The target was a DUF6415 family natural product biosynthesis protein from an unclassified Streptomyces.

Target sequence: MTQATDHPTAAAEGDRLPPIDVPAMRASARRLLSGDAGDPAPDEVPVMISTLRGHLELITPVVERVAALKPDDDRGWTVPVNCAIIAAADTRRTMRVETPSGRESAVRHARRLARRLNAMCDHFQTLVSDHPETSDQPGEHPEV

Starting minibinder, 64 residues: MSKAEEKLIKLLEELTDSMSDAEARAAVRNLLKKFIKKLGPESSEKKLEQNAEYLKKFIKNYKD

This is the structural model for those sequences.
């Protein structure tokens, strides 16, 4: 049969990076950020926060590693790389904040985690692209 | 440095100063210093503008 080494260094295991399911992560964030959905039910909020934290725990070290692999002397990467590192540090700080016990405060915290997850997905997609520039995908960027 | 670069840097500094988190503000200011230091003698204005727009979006994402 044909050779399996056609381009597998990039597709199969060349990066040694875990696969990141960006659509699933954005769907989780969208449940909290969409104006159409309204506020989540109070008993759903702890599960949503747990899901968002799990996604952030998975994507954050991947973004950090991909950023570290970019060339230090390429001016096209300087801004995206450092923004990603700053966002990762901010995400880790946000995840260390204990979930507030008040219902409205817990929803606000969940939404903050959701915004961090969307931002980390943006950074990930930028860093794995061929171009060090912002994605043009509407609605997946800040809707504020 | 060009007039466009100077205007962009001023806008980024103003946006950075509007950030509420002091640690994030300090980190972005350090990024601005790295950005200015990495400007080469022949930086493309198109790439500089793209990077500055990236920074603007980044700062706005973390003000909320």
């Amino acid at each position: 049969m044909t050779q399996a080494t056609d381009h597998p260094t990039a597709a199969a295991e060349g990066d040694r990076l875990p696969p990141i399911d960006v659509p699933a992560m954005r769907a989780s964030a969208r449940r909290l950020l969409s104006g159409d959905a309204g506020d989540p039910a109070p008993d759903e909020v702890p599960v949503m926060i747990s899901t968002l934290r799990g996604h952030l725990e998975l994507i954050t070290p991947v973004v950090e590693r991909v950023a570290a692999l970019k060339p230090d002397d390429d001016r096209g990467w300087t801004v995206p790389v450092n923004c990603a590192i700053i966002a990762a540090a901010d995400t880790r700080r946000t995840m260390r904040v204990e979930t507030p016990s008040g219902r409205e405060s817990a929803v606000r915290h969940a939404r903050r985690l959701a915004r961090r997850l969307n931002a980390m997905c943006d950074h990930f997609q930028t860093l794995v692209s061929d171009h060090p520039e912002t994605s043009d995908q509407p609605g997946e960027h800040p809707e504020v | 440095m060009s007039k466009a670069e100077e205007k962009l840097i001023k806008l980024l500094e103003e946006l950075t100063d509007s950030m509420s988190d002091a640690e994030a503000r300090a980190a972005v200011r350090n990024l601005l210093k790295k950005f200015i230091k990495k400007l080469g003698p022949e930086s493309s204005e198109k790439k500089l503008e793209q990077n500055a727009e990236y920074l603007k979006k980044f700062i706005k994402n973390y003000k909320d």

All structures and changes in binding described here were computational predictions, and none was checked by experiment.

## Candidate 1: Y62A

After Y62A, the predicted affinity for the target was lower. In the starting design, which served as the first baseline, binder Y62 on helix 3 lay against target A87, D90 and R116. With alanine there, the binder could not be placed reliably on the target. A methyl group was probably too small to cover the surface that the ring had occupied. Tyrosine was retained.

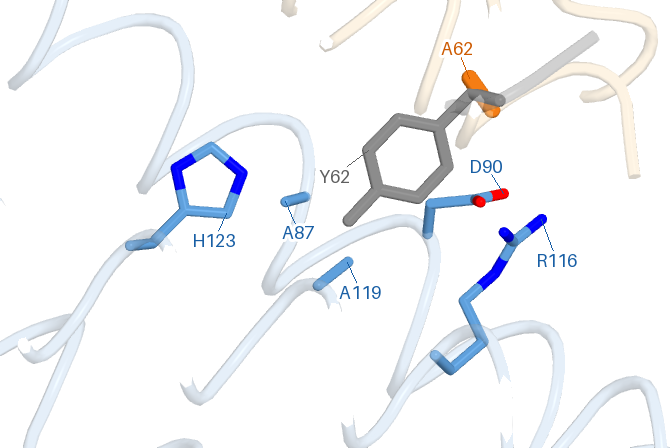
Y62A is shown near target A87, D90 and R116, with the old side chain gray, the new one orange and the target's residues blue. Dashes in these pictures mark polar contacts in a single prediction; the text goes by what most predictions agree on, which may be fewer bonds.

## Candidate 2: Y62R

Applied to the baseline, Y62R was predicted to be roughly binding-neutral. The arginine rested on target I86 and D90 and formed a salt bridge with D90. It also approached the like charge of target R93, and binder L31 lost contact with target I86. These gains and costs may have cancelled, so that a long side chain could substitute for the ring without bettering it. The baseline was unchanged.

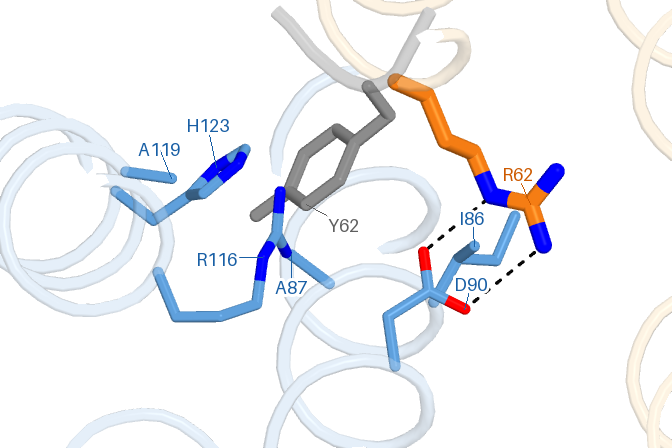
Y62R is shown with target I86, A87, D90 and R116.

## Candidate 3: Y54E

When introduced into this binder, Y54E impaired modelled binding. Binder Y54, on helix 3, had contacted target V79, P80, C83 and T126 and made a hydrogen bond to target H123. The glutamate variant had no dependable bound arrangement. A likely reason was the cost of stripping water from a carboxylate to set it against a largely nonpolar patch. The mutation was dropped.

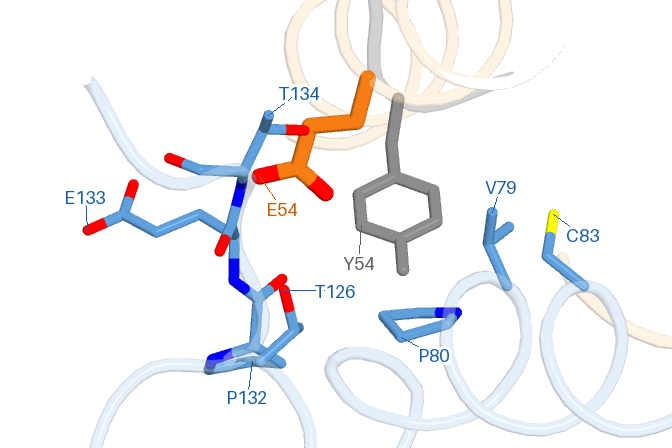
Y54E, laid onto the earlier design's pose, is shown near target V79, P80, C83 and T126.

## Candidate 4: Y54R

Y54R yielded what was predicted to be a looser binder. No trustworthy complex emerged to show whether arginine could replace any of the tyrosine's contacts. Since both charges fared poorly here, the patch around target P80 and C83 seemed to prefer an uncharged partner. The starting design remained the baseline.

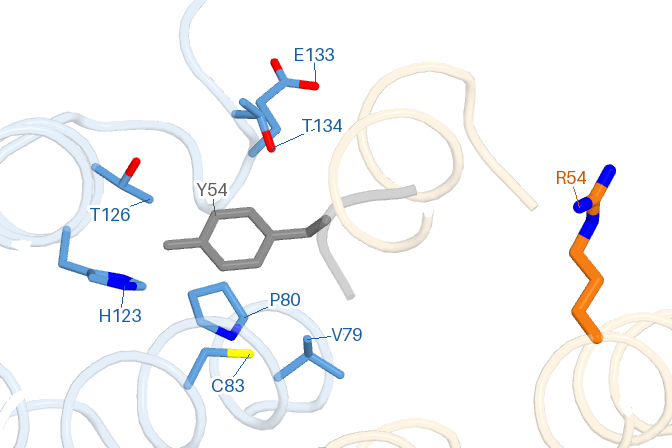
Y54R, laid onto the earlier design's pose, is shown near target P80, C83, H123 and T126.

## Candidate 5: D21G+K38L+P41K

Given D21G+K38L+P41K, the candidate was expected to surpass the baseline in binding. Binder D21, in a loop, had formed a salt bridge with target R93 while sitting close to the like charge of target D90, and glycine gave up both interactions. On helix 2, binder K38 had touched target T78 and hydrogen-bonded to the backbone of target D72. Leucine kept the T78 contact and added packing and a backbone hydrogen bond with target R75, which the new loop lysine, binder K41, just brushed.

Elsewhere, binder E5 gained a salt bridge to target R75, binder L31 reached target T78, and binder Y54 hydrogen-bonded to the backbone of target P80. Binder L31 and F58 both left target I86. Less repulsion near D90 and better packing near R75 were both plausible causes, but no mutation was tested alone. All three entered the baseline.

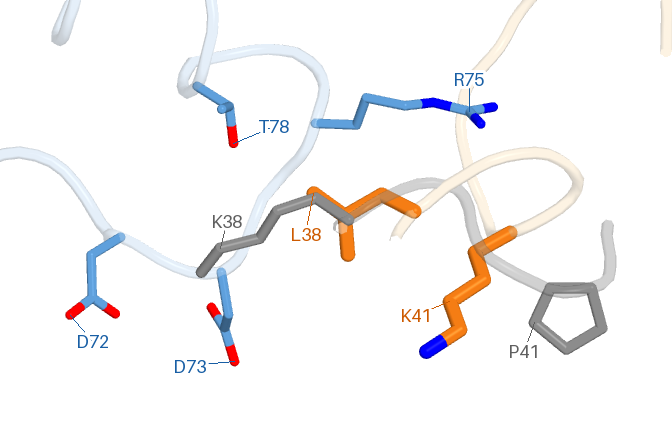
K38L and P41K are shown with target D72, D73, R75 and T78.

## Candidate 6: K63M

After K63M, the computed affinity was far lower. Binder K63, at the end of helix 3, had made no lasting contact with the target, yet replacing its charge with a nonpolar side chain left the binder's placement uncertain. The contacts did not explain this loss. Lysine stayed.

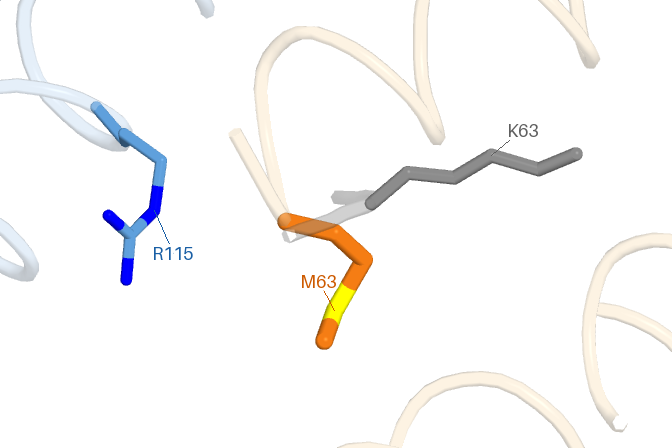
K63M is shown with target R115.

## Candidate 7: E5A+K34A+F58V

Applied to the baseline, E5A+K34A+F58V was predicted to disfavor binding strongly. Binder E5 on helix 1 had formed a salt bridge with target R75, and binder K34 on helix 2 a hydrogen bond with target N82. Binder F58 on helix 3 had lain against target C83, A87 and H123. The alanines removed the polar groups, valine lacked the ring's reach, and no reliable complex was found. The loss could not be assigned to any one mutation, and none was kept.

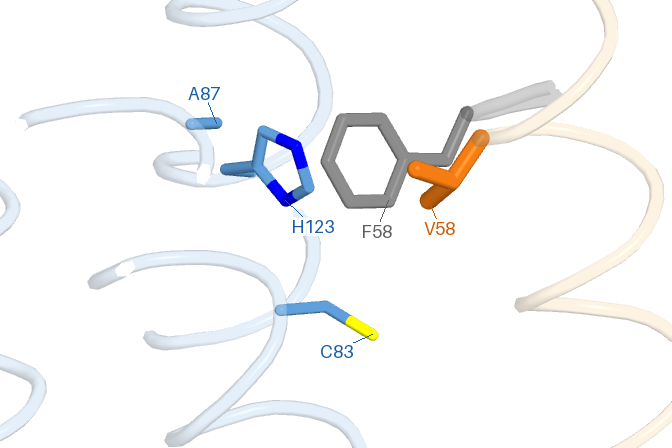
F58V is shown with target C83, A87 and H123.

## Candidate 8: M19R+G40E+Q50H

When introduced together, M19R+G40E+Q50H severely impaired predicted binding. The binder's loop residues M19 and G40 had only grazed target I86 and R75, respectively, as binder Q50 on helix 3 had grazed target E133. The candidate could not be positioned with confidence, and such faint contacts hardly explained why. New charges or the loss of a flexible glycine might have disturbed the loops, but the effects were not separated. The baseline stood.

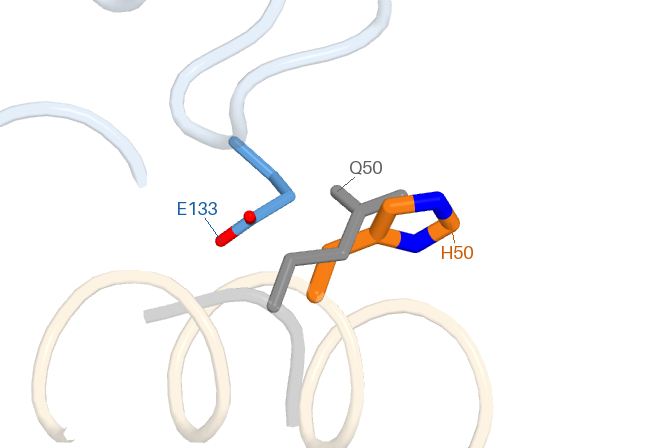
Q50H, laid onto the earlier design's pose, is shown with target E133.

## Candidate 9: S20P

S20P yielded a tighter binder in the prediction. Binder S20, in the loop before helix 2, had been in marginal contact with target R93. Proline made no steady contact in this model, and the salt bridge between binder E5 and target R75 disappeared, so the contacts did not account for the gain. Proline restricts backbone rotation and may have held the loop in a useful shape. It was carried forward.

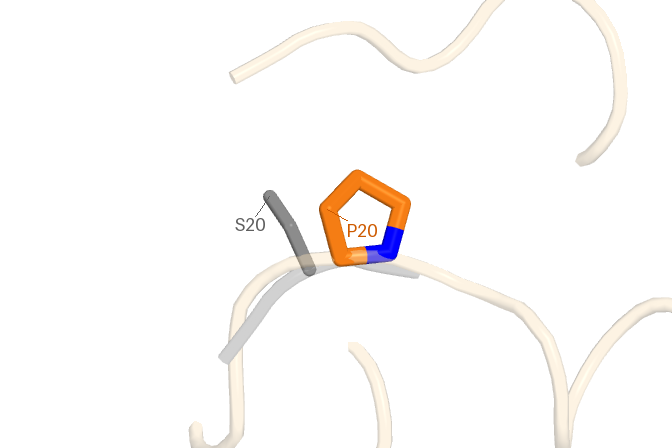
S20P is shown with the old binder laid onto the new pose and no target residue close enough to draw.

## Candidate 10: L8V

Given L8V, the candidate was expected to bind better than the baseline. Neither leucine nor valine at this helix 1 position made a sustained contact with the target. Elsewhere, binder M19 settled on target D90, binder L31 regained target I86, and binder N61 formed a hydrogen bond to target N118, while binder Y54 left target V79. The smaller side chain may have acted indirectly, by altering how the binder's helices fitted together. V8 joined the baseline.

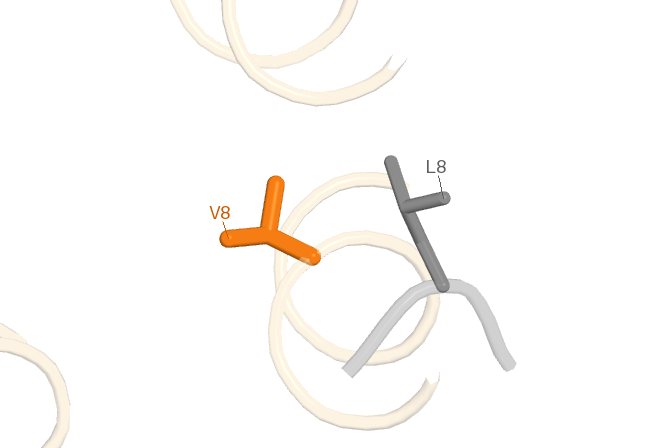
L8V is shown with the old binder laid onto the new pose and no target residue near enough to appear.

## Candidate 11: K47Q

After K47Q, the predicted affinity was about the same. Lysine and glutamine at this helix 3 position both lay against target G76, which suggested that the contact did not depend on a positive charge. Binder Y62 lost a hydrogen bond to target R116 without an evident net cost. The mutation was not adopted.

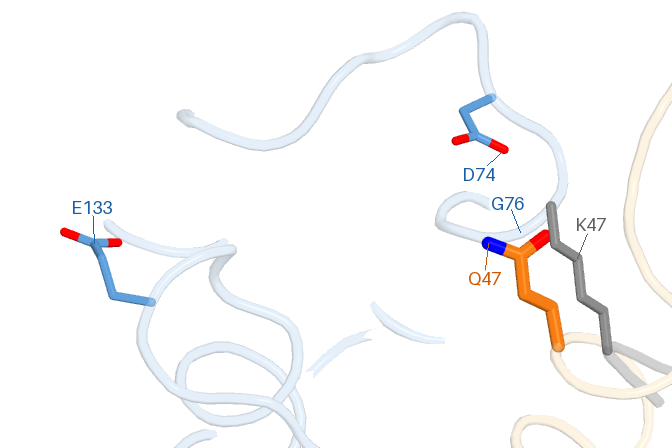
K47Q is shown with target D74, G76 and E133.

## Candidate 12: A24L

Applied to the baseline, A24L strongly disfavored modelled binding. Binder A24, on helix 2, had sat just within reach of target I86, D90 and R93. Leucine pressed on D90, but binder M19 and P20 lost the contacts they by then had with that residue, and binder L31 shifted from target I86 to V79. The extra bulk probably crowded a close-fitting region and displaced the neighboring loop. Alanine was retained.

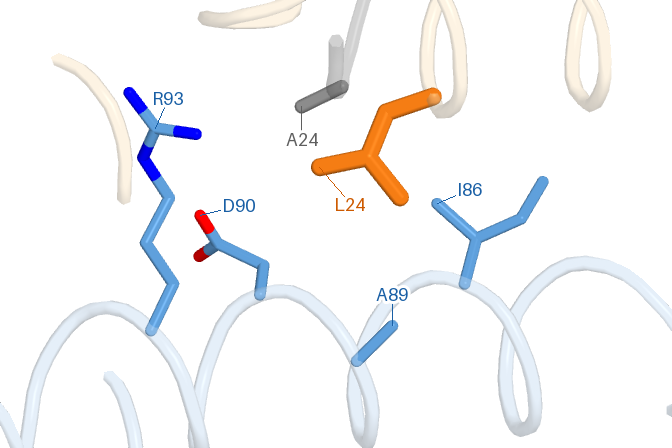
A24L is shown with target I86, A89, D90 and R93.

## Candidate 13: Y54T

When introduced into this binder, Y54T improved predicted binding. The tyrosine had covered target P80, C83, H123 and T126, with hydrogen bonds to H123 and the backbone of P80. Threonine only skimmed P80, C83 and T126, so the contacts alone did not explain the gain.

A small side chain may have let helix 3 seat more comfortably, without bringing a charge to this patch as glutamate and arginine had done, although those were tested on an earlier baseline. T54 was carried forward.

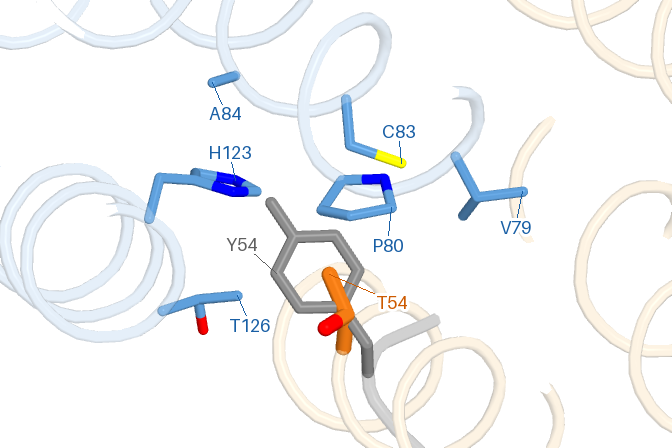
Y54T is shown with target P80, C83, H123 and T126.

## Candidate 14: K34M

K34M yielded a much looser binder by computation. In this baseline, binder K34 on helix 2 made only a glancing contact with target N82, whereas methionine lay on target T78. Binder M19 lost target D90, and binder N61 and Y62 lost their hydrogen bonds to target N118 and R116, respectively. The new nonpolar contact may have shifted the binder at the expense of these distant interactions. Lysine was kept.

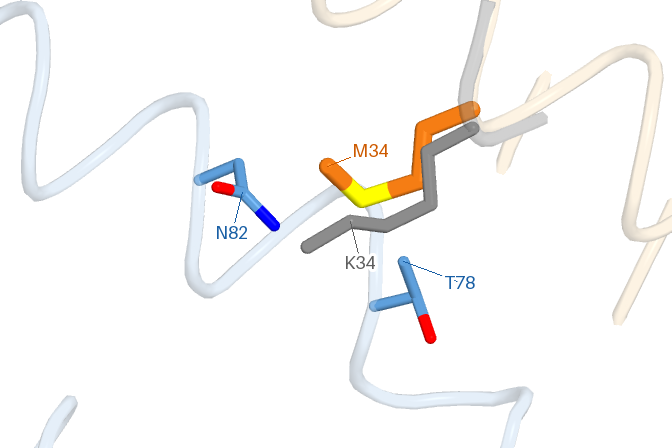
K34M is shown with target T78 and N82.

## Candidate 15: D64Q

Given D64Q, the candidate was expected to roughly equal the baseline in binding. The binder's last residue, D64, had scarcely reached target R115, and glutamine lay against it more fully. Chain ends are often mobile, which may be why exchanging a negative charge for closer packing mattered little. The baseline did not change.

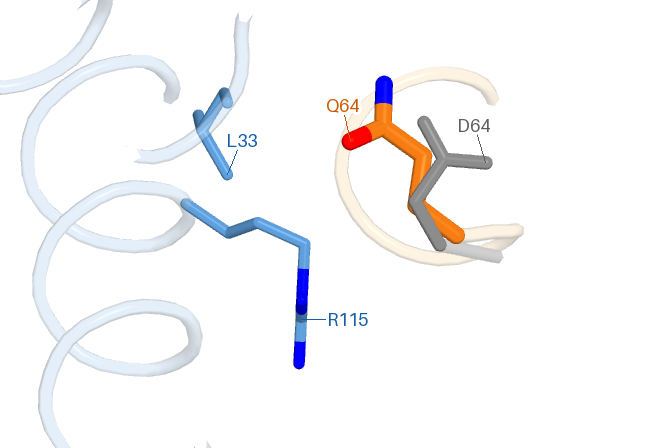
D64Q is shown with target L33 and R115.

## Candidate 16: L31F

After L31F, the modelled affinity was much lower. Binder L31, in the middle of helix 2, had fitted against target T78 and N82. Phenylalanine contacted target V79, N82 and I86, but binder N61 lost its packing and hydrogen bond with target N118, and binder Y62 lost its hydrogen bond to target R116. The larger, rigid ring may have levered the end of helix 3 away from the target. Leucine stayed.

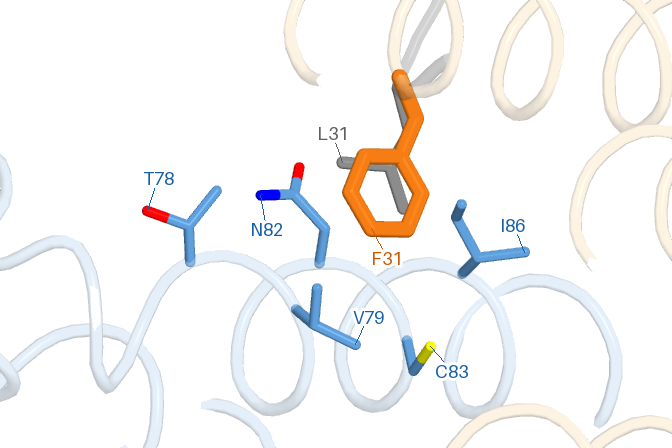
L31F is shown with target T78, V79, N82 and I86.

## Candidate 17: L55F

Applied to the baseline, L55F was computed to disfavor binding heavily. Binder L55, on helix 3, had made a nonpolar contact with target V79, and the phenylalanine variant gave no credible bound structure. Both side chains are hydrophobic, so size or shape was the likelier problem, either against V79 or within the binder itself. The mutation was discarded.

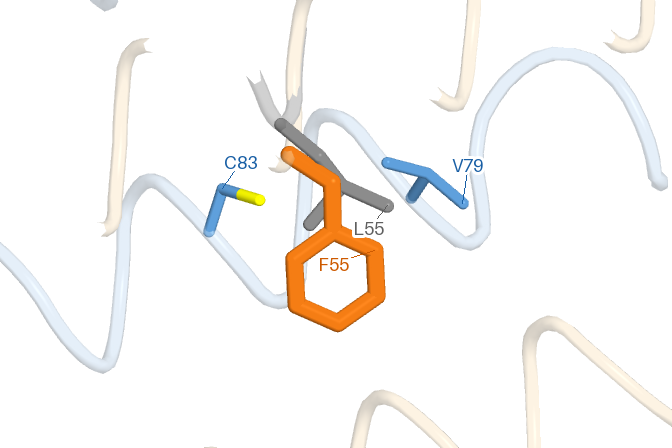
L55F is shown with target V79 and C83.

## Candidate 18: K41R

When introduced into this binder, K41R had no appreciable effect on predicted binding. The binder's loop residue K41 had come to rest on target R75, whereas arginine held no stable contact. This packing between two positively charged side chains apparently contributed little. The baseline kept lysine.

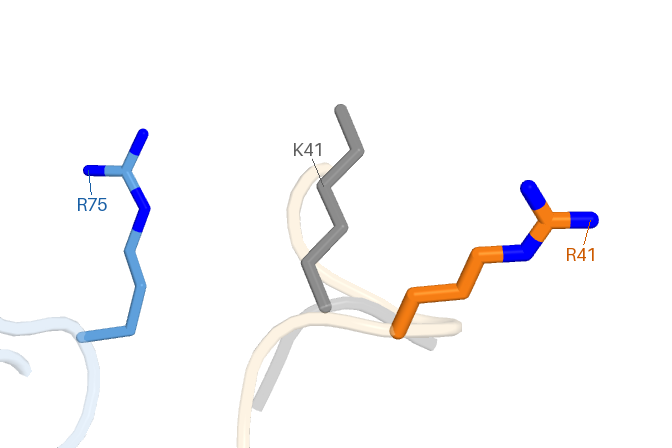
K41R is shown with target R75.

## The final design

The best design was candidate 13, which carried L8V+S20P+D21G+K38L+P41K+Y54T. It was predicted to bind far better than the starting design, and its interface was modelled with confidence.

Final sequence: MSKAEEKVIKLLEELTDSMPGAEARAAVRNLLKKFIKLLGKESSEKKLEQNAETLKKFIKNYKD

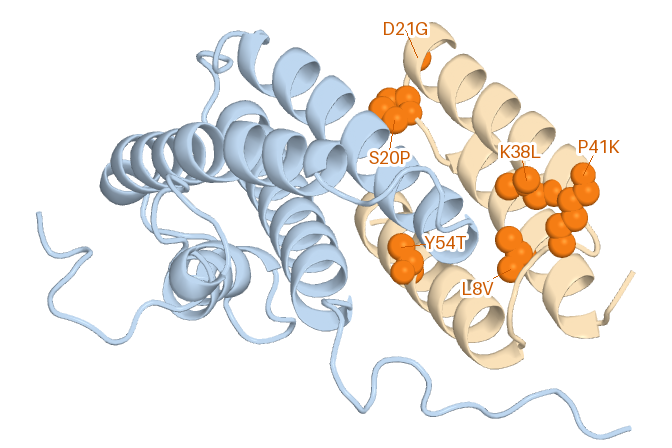
The whole final complex is shown with the target pale blue, the binder pale orange and the side chains that differ from the start as orange spheres.

## What the target favored

The predictions favored a mostly nonpolar face on binder helices 2 and 3. Binder A27 and V28 met target I86, binder L31 met target T78 and N82, and binder L38 met target R75 and T78. Binder F35, N51 and L55 gathered around target V79, while the ring of binder F58 covered target C83, A87 and H123.

Polar groups bordered this face. Binder E23 formed a salt bridge with target R93, binder N61 hydrogen-bonded to target N118 and D122, and binder Y62 to target D90 and R116. Position 62 appeared to need a large side chain, since arginine served and alanine did not. Within the binder, the predictions also favored a small, uncharged threonine at 54, valine at 8 and proline at 20, where the loop finally rested on target D90.

They disfavored charge at binder position 54, added bulk at 24, 31 and 55, and methionine in place of lysine at 34 or 63. At 24, 31 and 34, a new local contact came with losses elsewhere, so the predictions favored side chains that preserved the fit of the whole interface.